Antibody Contacts on a Sel1 Repeat Protein, Mutant by Mutant

The surface covered by this antibody lies near the C-terminal end of the target, a Sel1 repeat family protein from Alphaproteobacteria. It is mostly helical and chemically mixed. Target Asp72, Lys73, Ala76, Gln80 and Asp84 form one stretch, with charged and polar residues around a small nonpolar one. Target Pro91, Leu94, Gln95, Leu97, Tyr98 and Glu99 form a second, greasier stretch, and the chain ends at target Phe101.

The binder is an antibody Fv, a heavy-chain and a light-chain variable domain, numbered sequentially along each chain. Structures and outcomes alike were computed, not measured: a structure prediction model's interface score, rather than an assay, decided how each mutant was judged.

Target sequence: MMTRFFLIFSMIATLFAATANADNAKGEEAYANGDYALALKEFSAAAEKGDMNAQYNLGVMYEHGNGVEQSDKKAAEWYQKAADNGHPEAPMALQLLYEYF
Starting binder sequence: VH: QVQLQQSGAELVKPGASVKLSCKASGYTKDDYYMHWVKQRPGQGLEWIGEIDTEDGETNYNQIFEGKATLTVDKSSTTAYLQLSSLTSEDSAVYYCARSFEPLAPMNYWGQGTSVTVSS VL: DIVMTQSPSSLTVTAGEKVTMTCKSSQSLRKEGAKLEYLTWYQQIPGQPPKLLIYWASYQYSGVPDRFTGSGSGTDFTLTISSVQAEDLAVYYCQNLLDYPLTFGVGTKLELK

Folding the sequences together gives this model.
Amino acid sequence: MMTRFFLIFSMIATLFAATANADNAKGEEAYANGDYALALKEFSAAAEKGDMNAQYNLGVMYEHGNGVEQSDKKAAEWYQKAADNGHPEAPMALQLLYEYF
Amino acid sequence: QVQLQQSGAELVKPGASVKLSCKASGYTKDDYYMHWVKQRPGQGLEWIGEIDTEDGETNYNQIFEGKATLTVDKSSTTAYLQLSSLTSEDSAVYYCARSFEPLAPMNYWGQGTSVTVSS
Amino acid sequence: DIVMTQSPSSLTVTAGEKVTMTCKSSQSLRKEGAKLEYLTWYQQIPGQPPKLLIYWASYQYSGVPDRFTGSGSGTDFTLTISSVQAEDLAVYYCQNLLDYPLTFGVGTKLELK
Repeated sequence: MMTRFFLIFSMIATLFAATANADNAKGEEAYANGDYALALKEFSAAAEKGDMNAQYNLGVMYEHGNGVEQSDKKAAEWYQKAADNGHPEAPMALQLLYEYF
Repeated sequence: QVQLQQSGAELVKPGASVKLSCKASGYTKDDYYMHWVKQRPGQGLEWIGEIDTEDGETNYNQIFEGKATLTVDKSSTTAYLQLSSLTSEDSAVYYCARSFEPLAPMNYWGQGTSVTVSS
Repeated sequence: DIVMTQSPSSLTVTAGEKVTMTCKSSQSLRKEGAKLEYLTWYQQIPGQPPKLLIYWASYQYSGVPDRFTGSGSGTDFTLTISSVQAEDLAVYYCQNLLDYPLTFGVGTKLELK
């Protein structure tokens, strides 16, 4: 399920028209392989281009401290950007931060 | 879980100042925003302002600039609202309320502190 | 400042009835190009502090009864109570959380017969 989830995430997002989708796909592959430094680099590039999946993925990285110092506030910043861009899971992630703190 | 306990009722004279407190209890992982809200008898809610408990940075509703001063003592997890140059228009219940960040809703509220200004 | 206009100012209904109240903002409560609506609803039971009901116009706060639903977008928002209970006697406030100052509407008072 997790592997299928990431693969679905990667396949849908990276069949993309924009360069942001390619960067997010590299980030998701790196993340799955545990290369969090590369994941952070690629997700950051895609997120700055407005890719809502990359924005969500940065939120996950900060929430768990994978490749970055753990920070709920930074996680919320990225989840907020993703939610504003219509990411379907970002509102739930934000709700959990807002309500269970 | 998280509780906001506000200081007791105040009876004060016109021209005086008062400092209301709001103490957060319960576990708090990170800093948050404390808001203050005014409610005059039989009337609605007015947002006074907010303070970031991390660095003390504030945002005020312009109608309360010069009237209200928000501060925080991080070591005691207590936020303060100081009201200066009190008039009868300042007689109200004052609530503190907490949010995770500026665009987040105020999901924890104190019980309110009644301030009565009379001569 | 974003002005929040609530209507009606009061409602008197019988327990079990459906209630609808509105909140209109003087500006859109959605950031340009964004999906979330930064409109919040609170309930204030007499003698108590306000309580969060709904945020982002339609997202129910945890623990709020399912009979409370929010809807709307842009400048026009609605709070609906599908079957009013005795404990719902309160004033309901909407609030702008998009931009400072974080203004409230004047409230809608719900009374039960």

In the starting model, heavy-chain Phe100 in CDR-H3 packed on target Asp72, Lys73, Ala76, Leu97, Tyr98 and Phe101. On the other side, light-chain Trp56 packed on target Pro91, Leu94, Gln95 and Tyr98, while light-chain Lys31 formed a salt bridge with target Asp84. Each mutant below was built on the parent sequence, meaning the best design up to that point.

1. The first mutant combined heavy-chain Tyr32Trp/Phe100Trp with light-chain Ser62Gly. Tyr32, in CDR-H1, only grazed target Lys73; Phe100 was the broad CDR-H3 contact described above; Ser62, in CDR-L2, hydrogen-bonded to target Glu99. The mutant was predicted to bind far worse, and the parent sequence stayed. The model found no reliable placement for it, so there were no new contacts to read. Tryptophan's bulk at position 100 may have fitted poorly, but the three substitutions were not separated here.

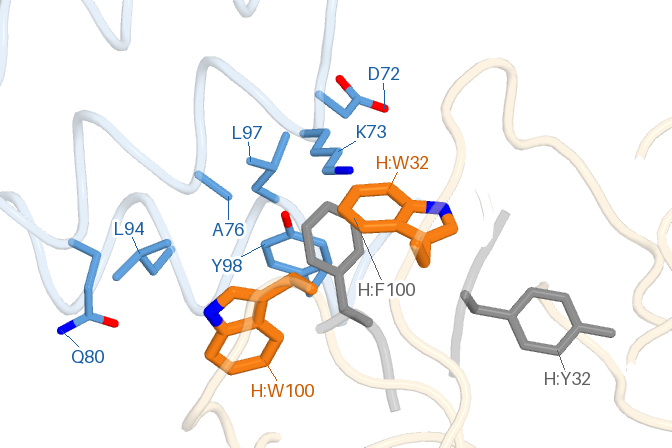
Heavy-chain Phe100Trp and Tyr32Trp near target Asp72, Lys73, Ala76 and Tyr98, with old side chains in gray, new ones in orange and target residues in blue. Only one of the repeated predictions is pictured each time, with dashes for its possible hydrogen bonds; only those that persist from model to model count as bonds in the text.

2. Heavy-chain Glu101Ile changed a CDR-H3 residue that packed on target Tyr98 and hydrogen-bonded to it. Predicted affinity was essentially unchanged, so the substitution was not carried forward. Ile101 gave up the hydrogen bond and packed instead on target Lys73, Ala76, Glu77 and Gln80. Nonpolar contact probably made up for the lost polar one.

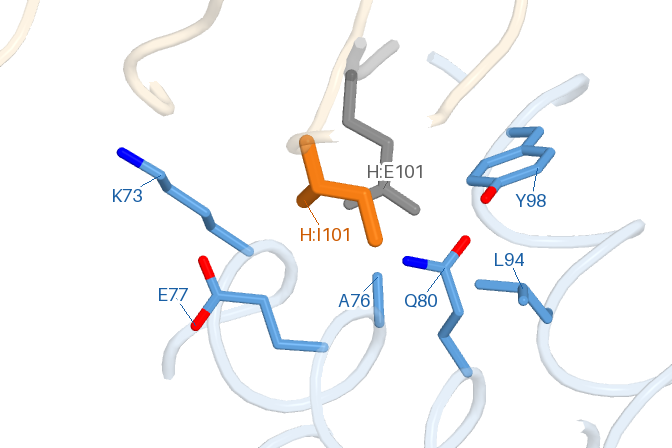
Heavy-chain Glu101Ile beside target Lys73, Ala76, Glu77, Gln80 and Tyr98.

3. Heavy-chain Asp30Glu lengthened an acidic CDR-H1 side chain that sat close to target Asp72, a residue of the same charge. By the score, the mutant was level with the parent sequence, which was kept. Glu30 hydrogen-bonded to the backbone of target Asp72 and packed on target Asp72 and Lys73, but the like charges remained close. That repulsion may have offset the added contacts.

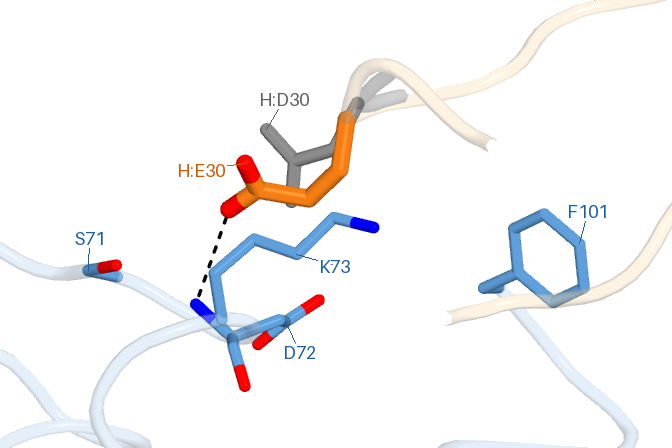
Heavy-chain Asp30Glu near target Ser71, Asp72, Lys73 and Phe101.

4. Light-chain Leu36Lys placed a charged residue in CDR-L1, where Leu36 lightly touched target Gln80, Ala83, Asp84 and Pro91. The substitution was computed to be strongly unfavorable, and the parent sequence stood. No dependable pose emerged. Although target Asp84 is acidic, a lysine here would also have sat near nonpolar Ala83 and Pro91, which suit leucine better; this is the likeliest reason, not a demonstrated one.

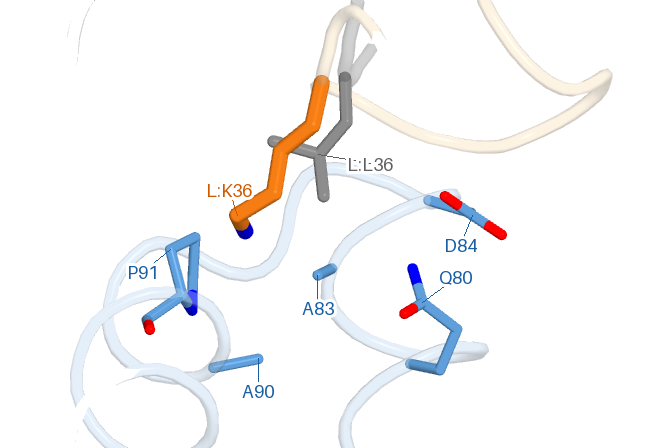
Light-chain Leu36Lys, laid onto the earlier design's pose, near target Gln80, Ala83, Asp84 and Pro91.

5. This mutant joined heavy-chain Asp30Glu/Pro105Glu with light-chain Tyr55Arg. Asp30 lay near target Asp72; Pro105, in CDR-H3, packed on target Tyr98; framework residue Tyr55 packed on target Gln95 and Glu99 and hydrogen-bonded to both. The combination underperformed badly in silico and was dropped. Its placement was too uncertain to interpret. Asp30Glu alone had made no difference, so suspicion falls on the other two substitutions or on the combination, and nothing here divides the blame further.

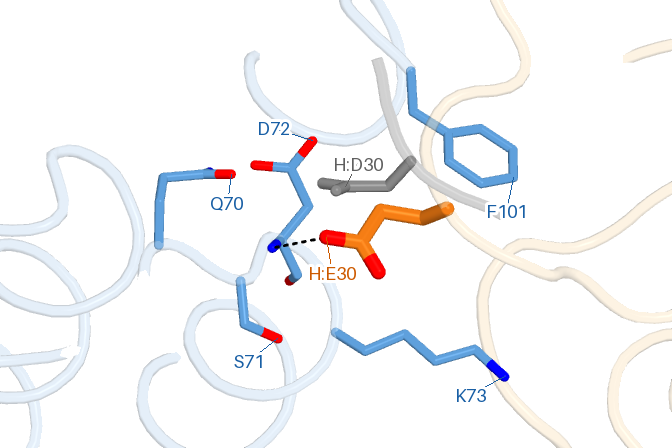
Heavy-chain Asp30Glu, one of this mutant's substitutions, near target Gln70, Ser71, Asp72, Lys73 and Phe101.

6. Heavy-chain Phe100Asn/Ala104Arg was paired with light-chain Lys31Gln. Phe100 made its wide nonpolar contact, Ala104 packed on target Tyr98, and Lys31 held its salt bridge with target Asp84. The mutant was far inferior by the score, leaving the parent sequence in place. Again the model offered no trustworthy interface. Exchanging a large aromatic side chain for small, polar asparagine probably removed useful packing, but the effects of the three substitutions cannot be told apart.

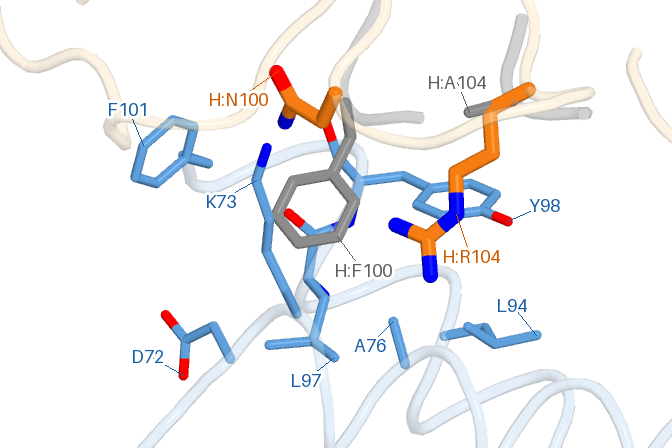
Heavy-chain Phe100Asn and Ala104Arg, laid onto the earlier design's pose, near target Asp72, Lys73, Ala76, Tyr98 and Phe101.

7. Light-chain Tyr38Ala cut back a CDR-L1 side chain that hydrogen-bonded to target Gln80 and Asp84. The computed result was neutral, and the parent sequence was retained. The binder had settled into a different pose, however, in which Ala38 packed on target Phe101. The score therefore does not show that Tyr38 was idle in the original arrangement, and the contacts do not explain why the two poses came out level.

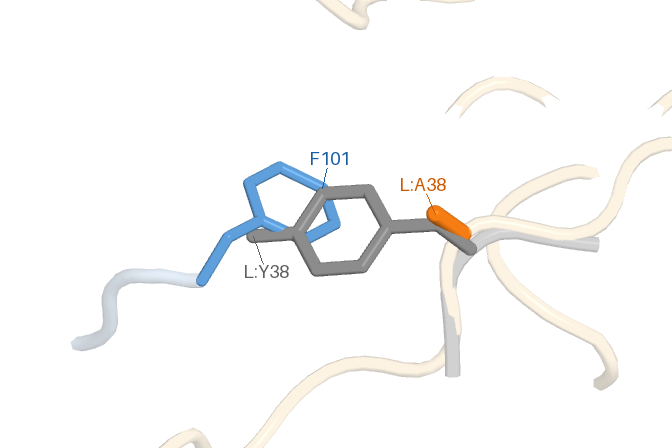
Light-chain Tyr38Ala near target Phe101, with the old binder laid onto the new pose.

8. Light-chain Lys31Asn replaced the CDR-L1 lysine that formed the salt bridge with target Asp84. Predicted affinity increased, and this mutant became the parent sequence. Asn31 hydrogen-bonded to target Asp84. Elsewhere, heavy-chain Asp30 now packed on target Ser71 and hydrogen-bonded to the backbone of target Asp72. Asparagine can satisfy an acidic partner through polarity alone, but why it should outdo a salt bridge is not clear from the contacts.

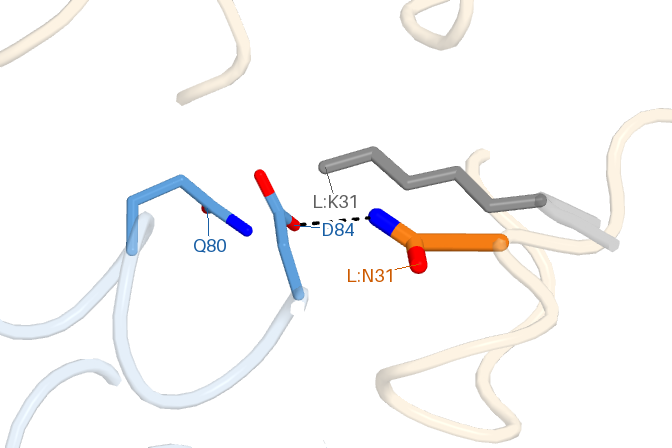
Light-chain Lys31Asn near target Gln80 and Asp84, with the old binder laid onto the new pose.

9. Heavy-chain Ala104Leu enlarged a small CDR-H3 residue that packed on target Tyr98. The mutant was predicted to bind far worse, so Ala104 remained. Leu104 did reach both target Leu94 and Tyr98, yet heavy-chain Glu101 and Asn107 lost their hydrogen bonds to target Tyr98. The extra bulk probably disturbed the loop's fit, costing more than the added nonpolar contact returned.

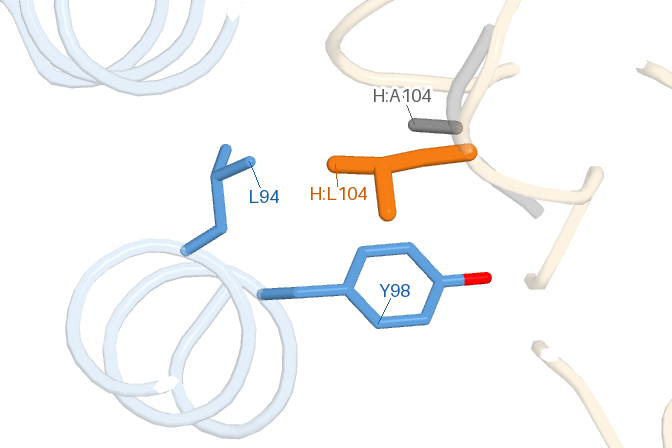
Heavy-chain Ala104Leu near target Leu94 and Tyr98.

10. Heavy-chain Leu103Lys altered a CDR-H3 residue with no steady contact to the target. It outperformed the parent sequence in silico and took its place. Lys103 packed on target Gln80 and formed a salt bridge with target Asp84. Opposite charges, at a position that had contributed little, offer a simple likely reason.

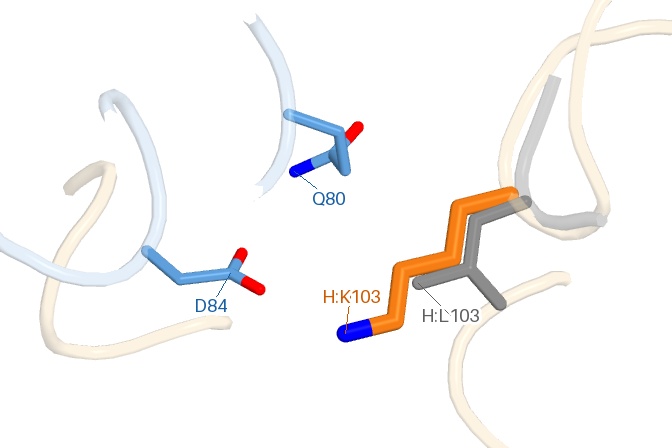
Heavy-chain Leu103Lys near target Gln80 and Asp84.

11. Heavy-chain Asp30Leu/Tyr32Asn/Glu101Asp came next. Asp30 packed on target Ser71 and Asp72 and hydrogen-bonded to the latter's backbone; Tyr32 just brushed target Lys73; Glu101 packed on target Ala76 and Gln80 and hydrogen-bonded to target Tyr98. The mutant was computed to be far less favorable and was set aside. The binder had shifted: Leu30 now packed on target Tyr31 and Asp101 on target Leu96, while Asn32 had no steady contact. Losing the original polar contacts may have contributed, though no single substitution can be blamed.

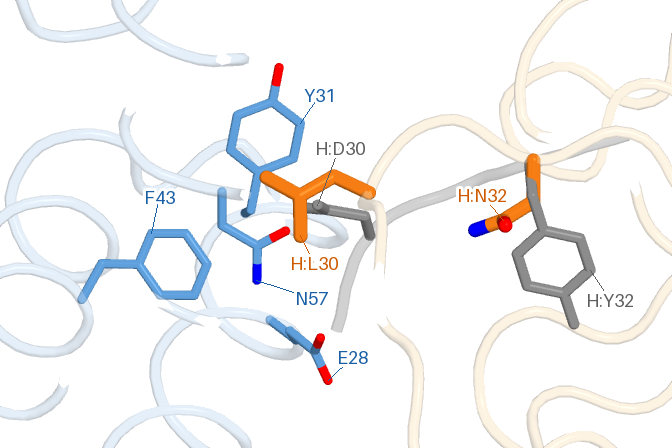
Heavy-chain Asp30Leu and Tyr32Asn near target Glu28, Tyr31, Phe43 and Asn57, with the old binder laid onto the new pose.

12. Heavy-chain Tyr32Trp was then made alone, at the CDR-H1 position that made only slight contact with target Lys73. Predicted affinity held steady, and the substitution was not adopted. Trp32 touched target Lys73 just as lightly, while heavy-chain Tyr27 gained a hydrogen bond to target Asp72. One aromatic residue probably served much like another here.

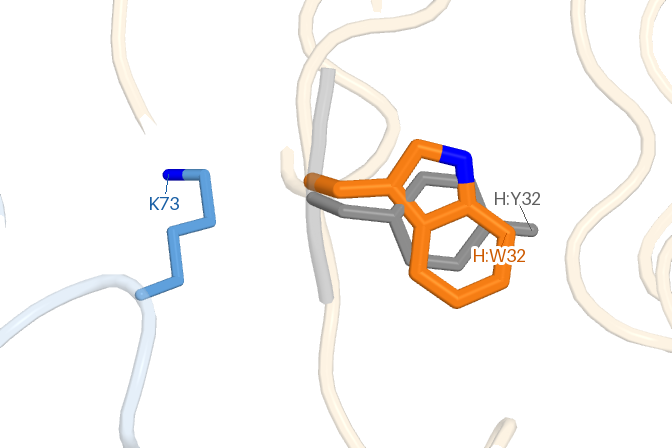
Heavy-chain Tyr32Trp near target Lys73.

13. Heavy-chain Asp31Gln/Tyr32Leu/Tyr33Gln rewrote three neighbors in CDR-H1. Asp31 packed on target Lys73, Tyr32 grazed it, and Tyr33 packed on it while hydrogen-bonding to target Glu77. The mutant proved far inferior by the score, and the parent sequence continued. The interface could not be modelled with confidence. Removing a negative charge beside target Lys73 may have hurt, but the shared result cannot isolate that effect.

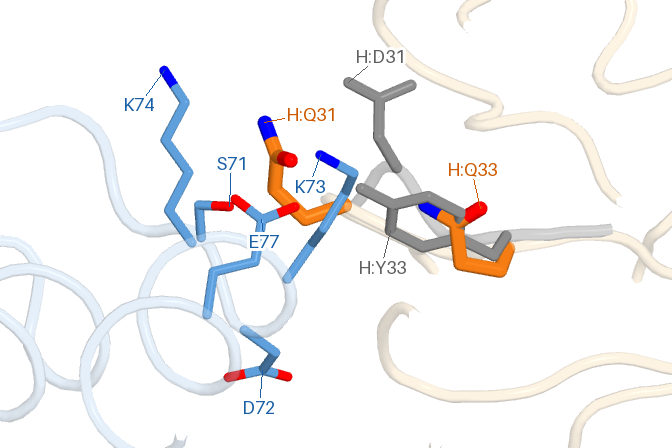
Heavy-chain Tyr33Gln and Asp31Gln, laid onto the earlier design's pose, near target Asp72, Lys73, Lys74 and Glu77.

14. Heavy-chain Tyr108Arg changed a CDR-H3 residue that made only marginal contact with target Phe101. The score scarcely moved, and Tyr108 was kept. Arg108 remained just as marginal, although heavy-chain Glu101 now also packed on target Glu77. A side chain at the edge of the interface probably has little influence.

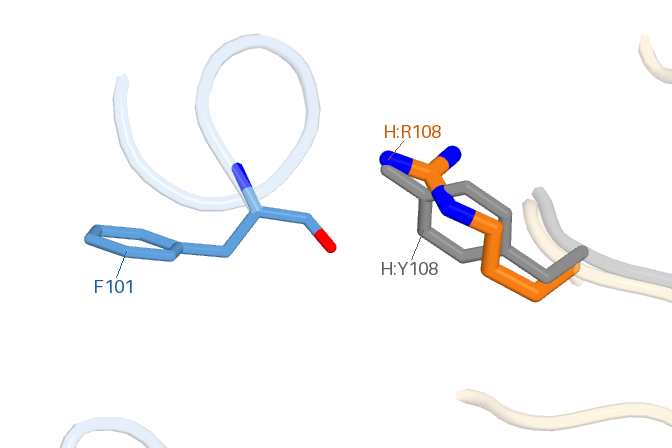
Heavy-chain Tyr108Arg near target Phe101.

15. Heavy-chain Phe100Leu/Glu101Ile was combined with light-chain Ala34Gly. Phe100 packed on target Asp72, Leu97, Tyr98 and Phe101; Glu101 packed on target Ala76 and Gln80 and hydrogen-bonded to target Tyr98; Ala34, in CDR-L1, packed on target Ala83 and shared a backbone hydrogen bond with it. The mutant was predicted to bind better and became the parent sequence. Leu100 packed on target Asp72, Lys73, Ala76, Tyr98 and Phe101, Ile101 on target Ala76, Glu77 and Gln80, and Gly34 made its backbone hydrogen bond with target Asp84. Well-placed nonpolar side chains may account for the gain, but it belongs to the set; Glu101Ile alone had been neutral in an earlier parent sequence.

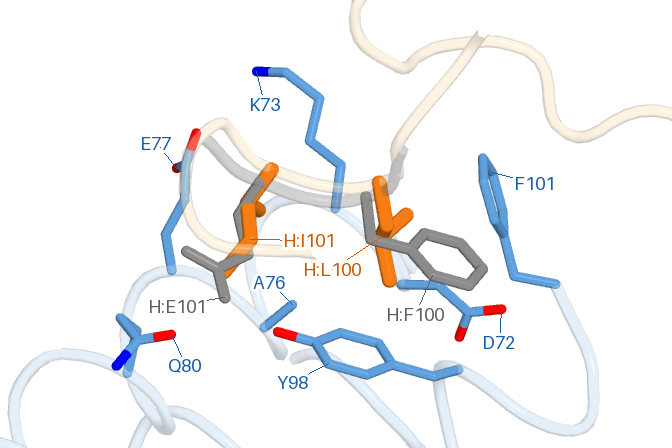
Heavy-chain Phe100Leu and Glu101Ile near target Asp72, Ala76, Gln80, Tyr98 and Phe101.

16. Heavy-chain Leu100His tested the same CDR-H3 position, where Leu100 packed on target Asp72, Lys73, Ala76, Tyr98 and Phe101. Predicted affinity decreased sharply, and Leu100 was retained. His100 made only faint contact with target Lys73 and Tyr98, and heavy-chain Asn107 lost its contacts with target Phe101. A more polar ring was probably a poor substitute for leucine's nonpolar packing.

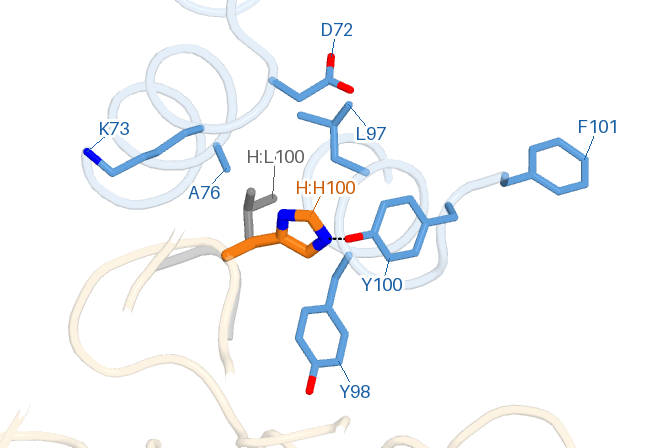
Heavy-chain Leu100His near target Asp72, Lys73, Ala76, Tyr98 and Phe101.

The best design overall was therefore the mutant from paragraph 15. It carried heavy-chain Phe100Leu/Glu101Ile/Leu103Lys and light-chain Lys31Asn/Ala34Gly, and was predicted to bind far better than the starting sequence.

Final binder sequence: VH: QVQLQQSGAELVKPGASVKLSCKASGYTKDDYYMHWVKQRPGQGLEWIGEIDTEDGETNYNQIFEGKATLTVDKSSTTAYLQLSSLTSEDSAVYYCARSLIPKAPMNYWGQGTSVTVSS VL: DIVMTQSPSSLTVTAGEKVTMTCKSSQSLRNEGGKLEYLTWYQQIPGQPPKLLIYWASYQYSGVPDRFTGSGSGTDFTLTISSVQAEDLAVYYCQNLLDYPLTFGVGTKLELK

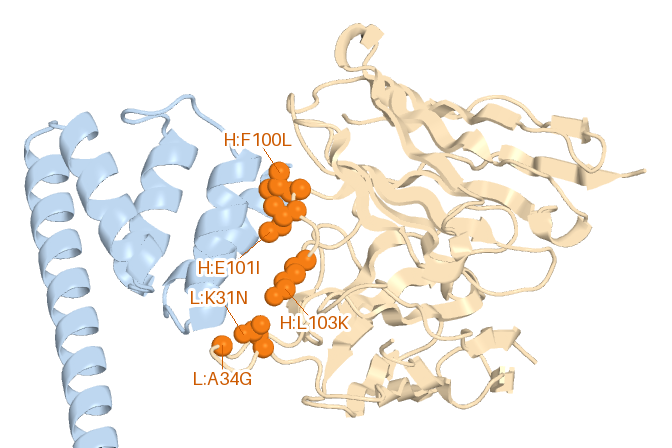
The whole final complex, with the target in pale blue, the binder in pale orange and the side chains that differ from the start as orange spheres.

What this target wants from a binder, as far as the predictions go, is a nonpolar center with selected polar contacts around it. Heavy-chain position 100 favored a nonpolar side chain able to pack between target Ala76, Tyr98 and Phe101. Leucine served in a winning combination, and histidine alone was strongly disfavored. Position 101 accepted either glutamate or isoleucine. Position 104 favored small alanine over leucine, and light-chain position 36 favored leucine over lysine.

Target Asp84 was best met by a lysine at heavy-chain position 103 and an asparagine at light-chain position 31. The failure of lysine at light-chain position 36 shows that a positive charge nearby was not enough; placement mattered. Around target Lys73 and Lys74, the final model used heavy-chain Asp52 and Glu54 in salt bridges. These, like the packing of light-chain Trp56 on target Pro91, Leu94, Gln95 and Tyr98, were never varied, so their importance is inferred from contacts alone.

The predictions advise against added bulk at heavy-chain position 104 and polar replacements at position 100. They also urge caution with wholesale changes to heavy-chain residues 31 to 33, where only Tyr32Trp was tested alone and proved neutral.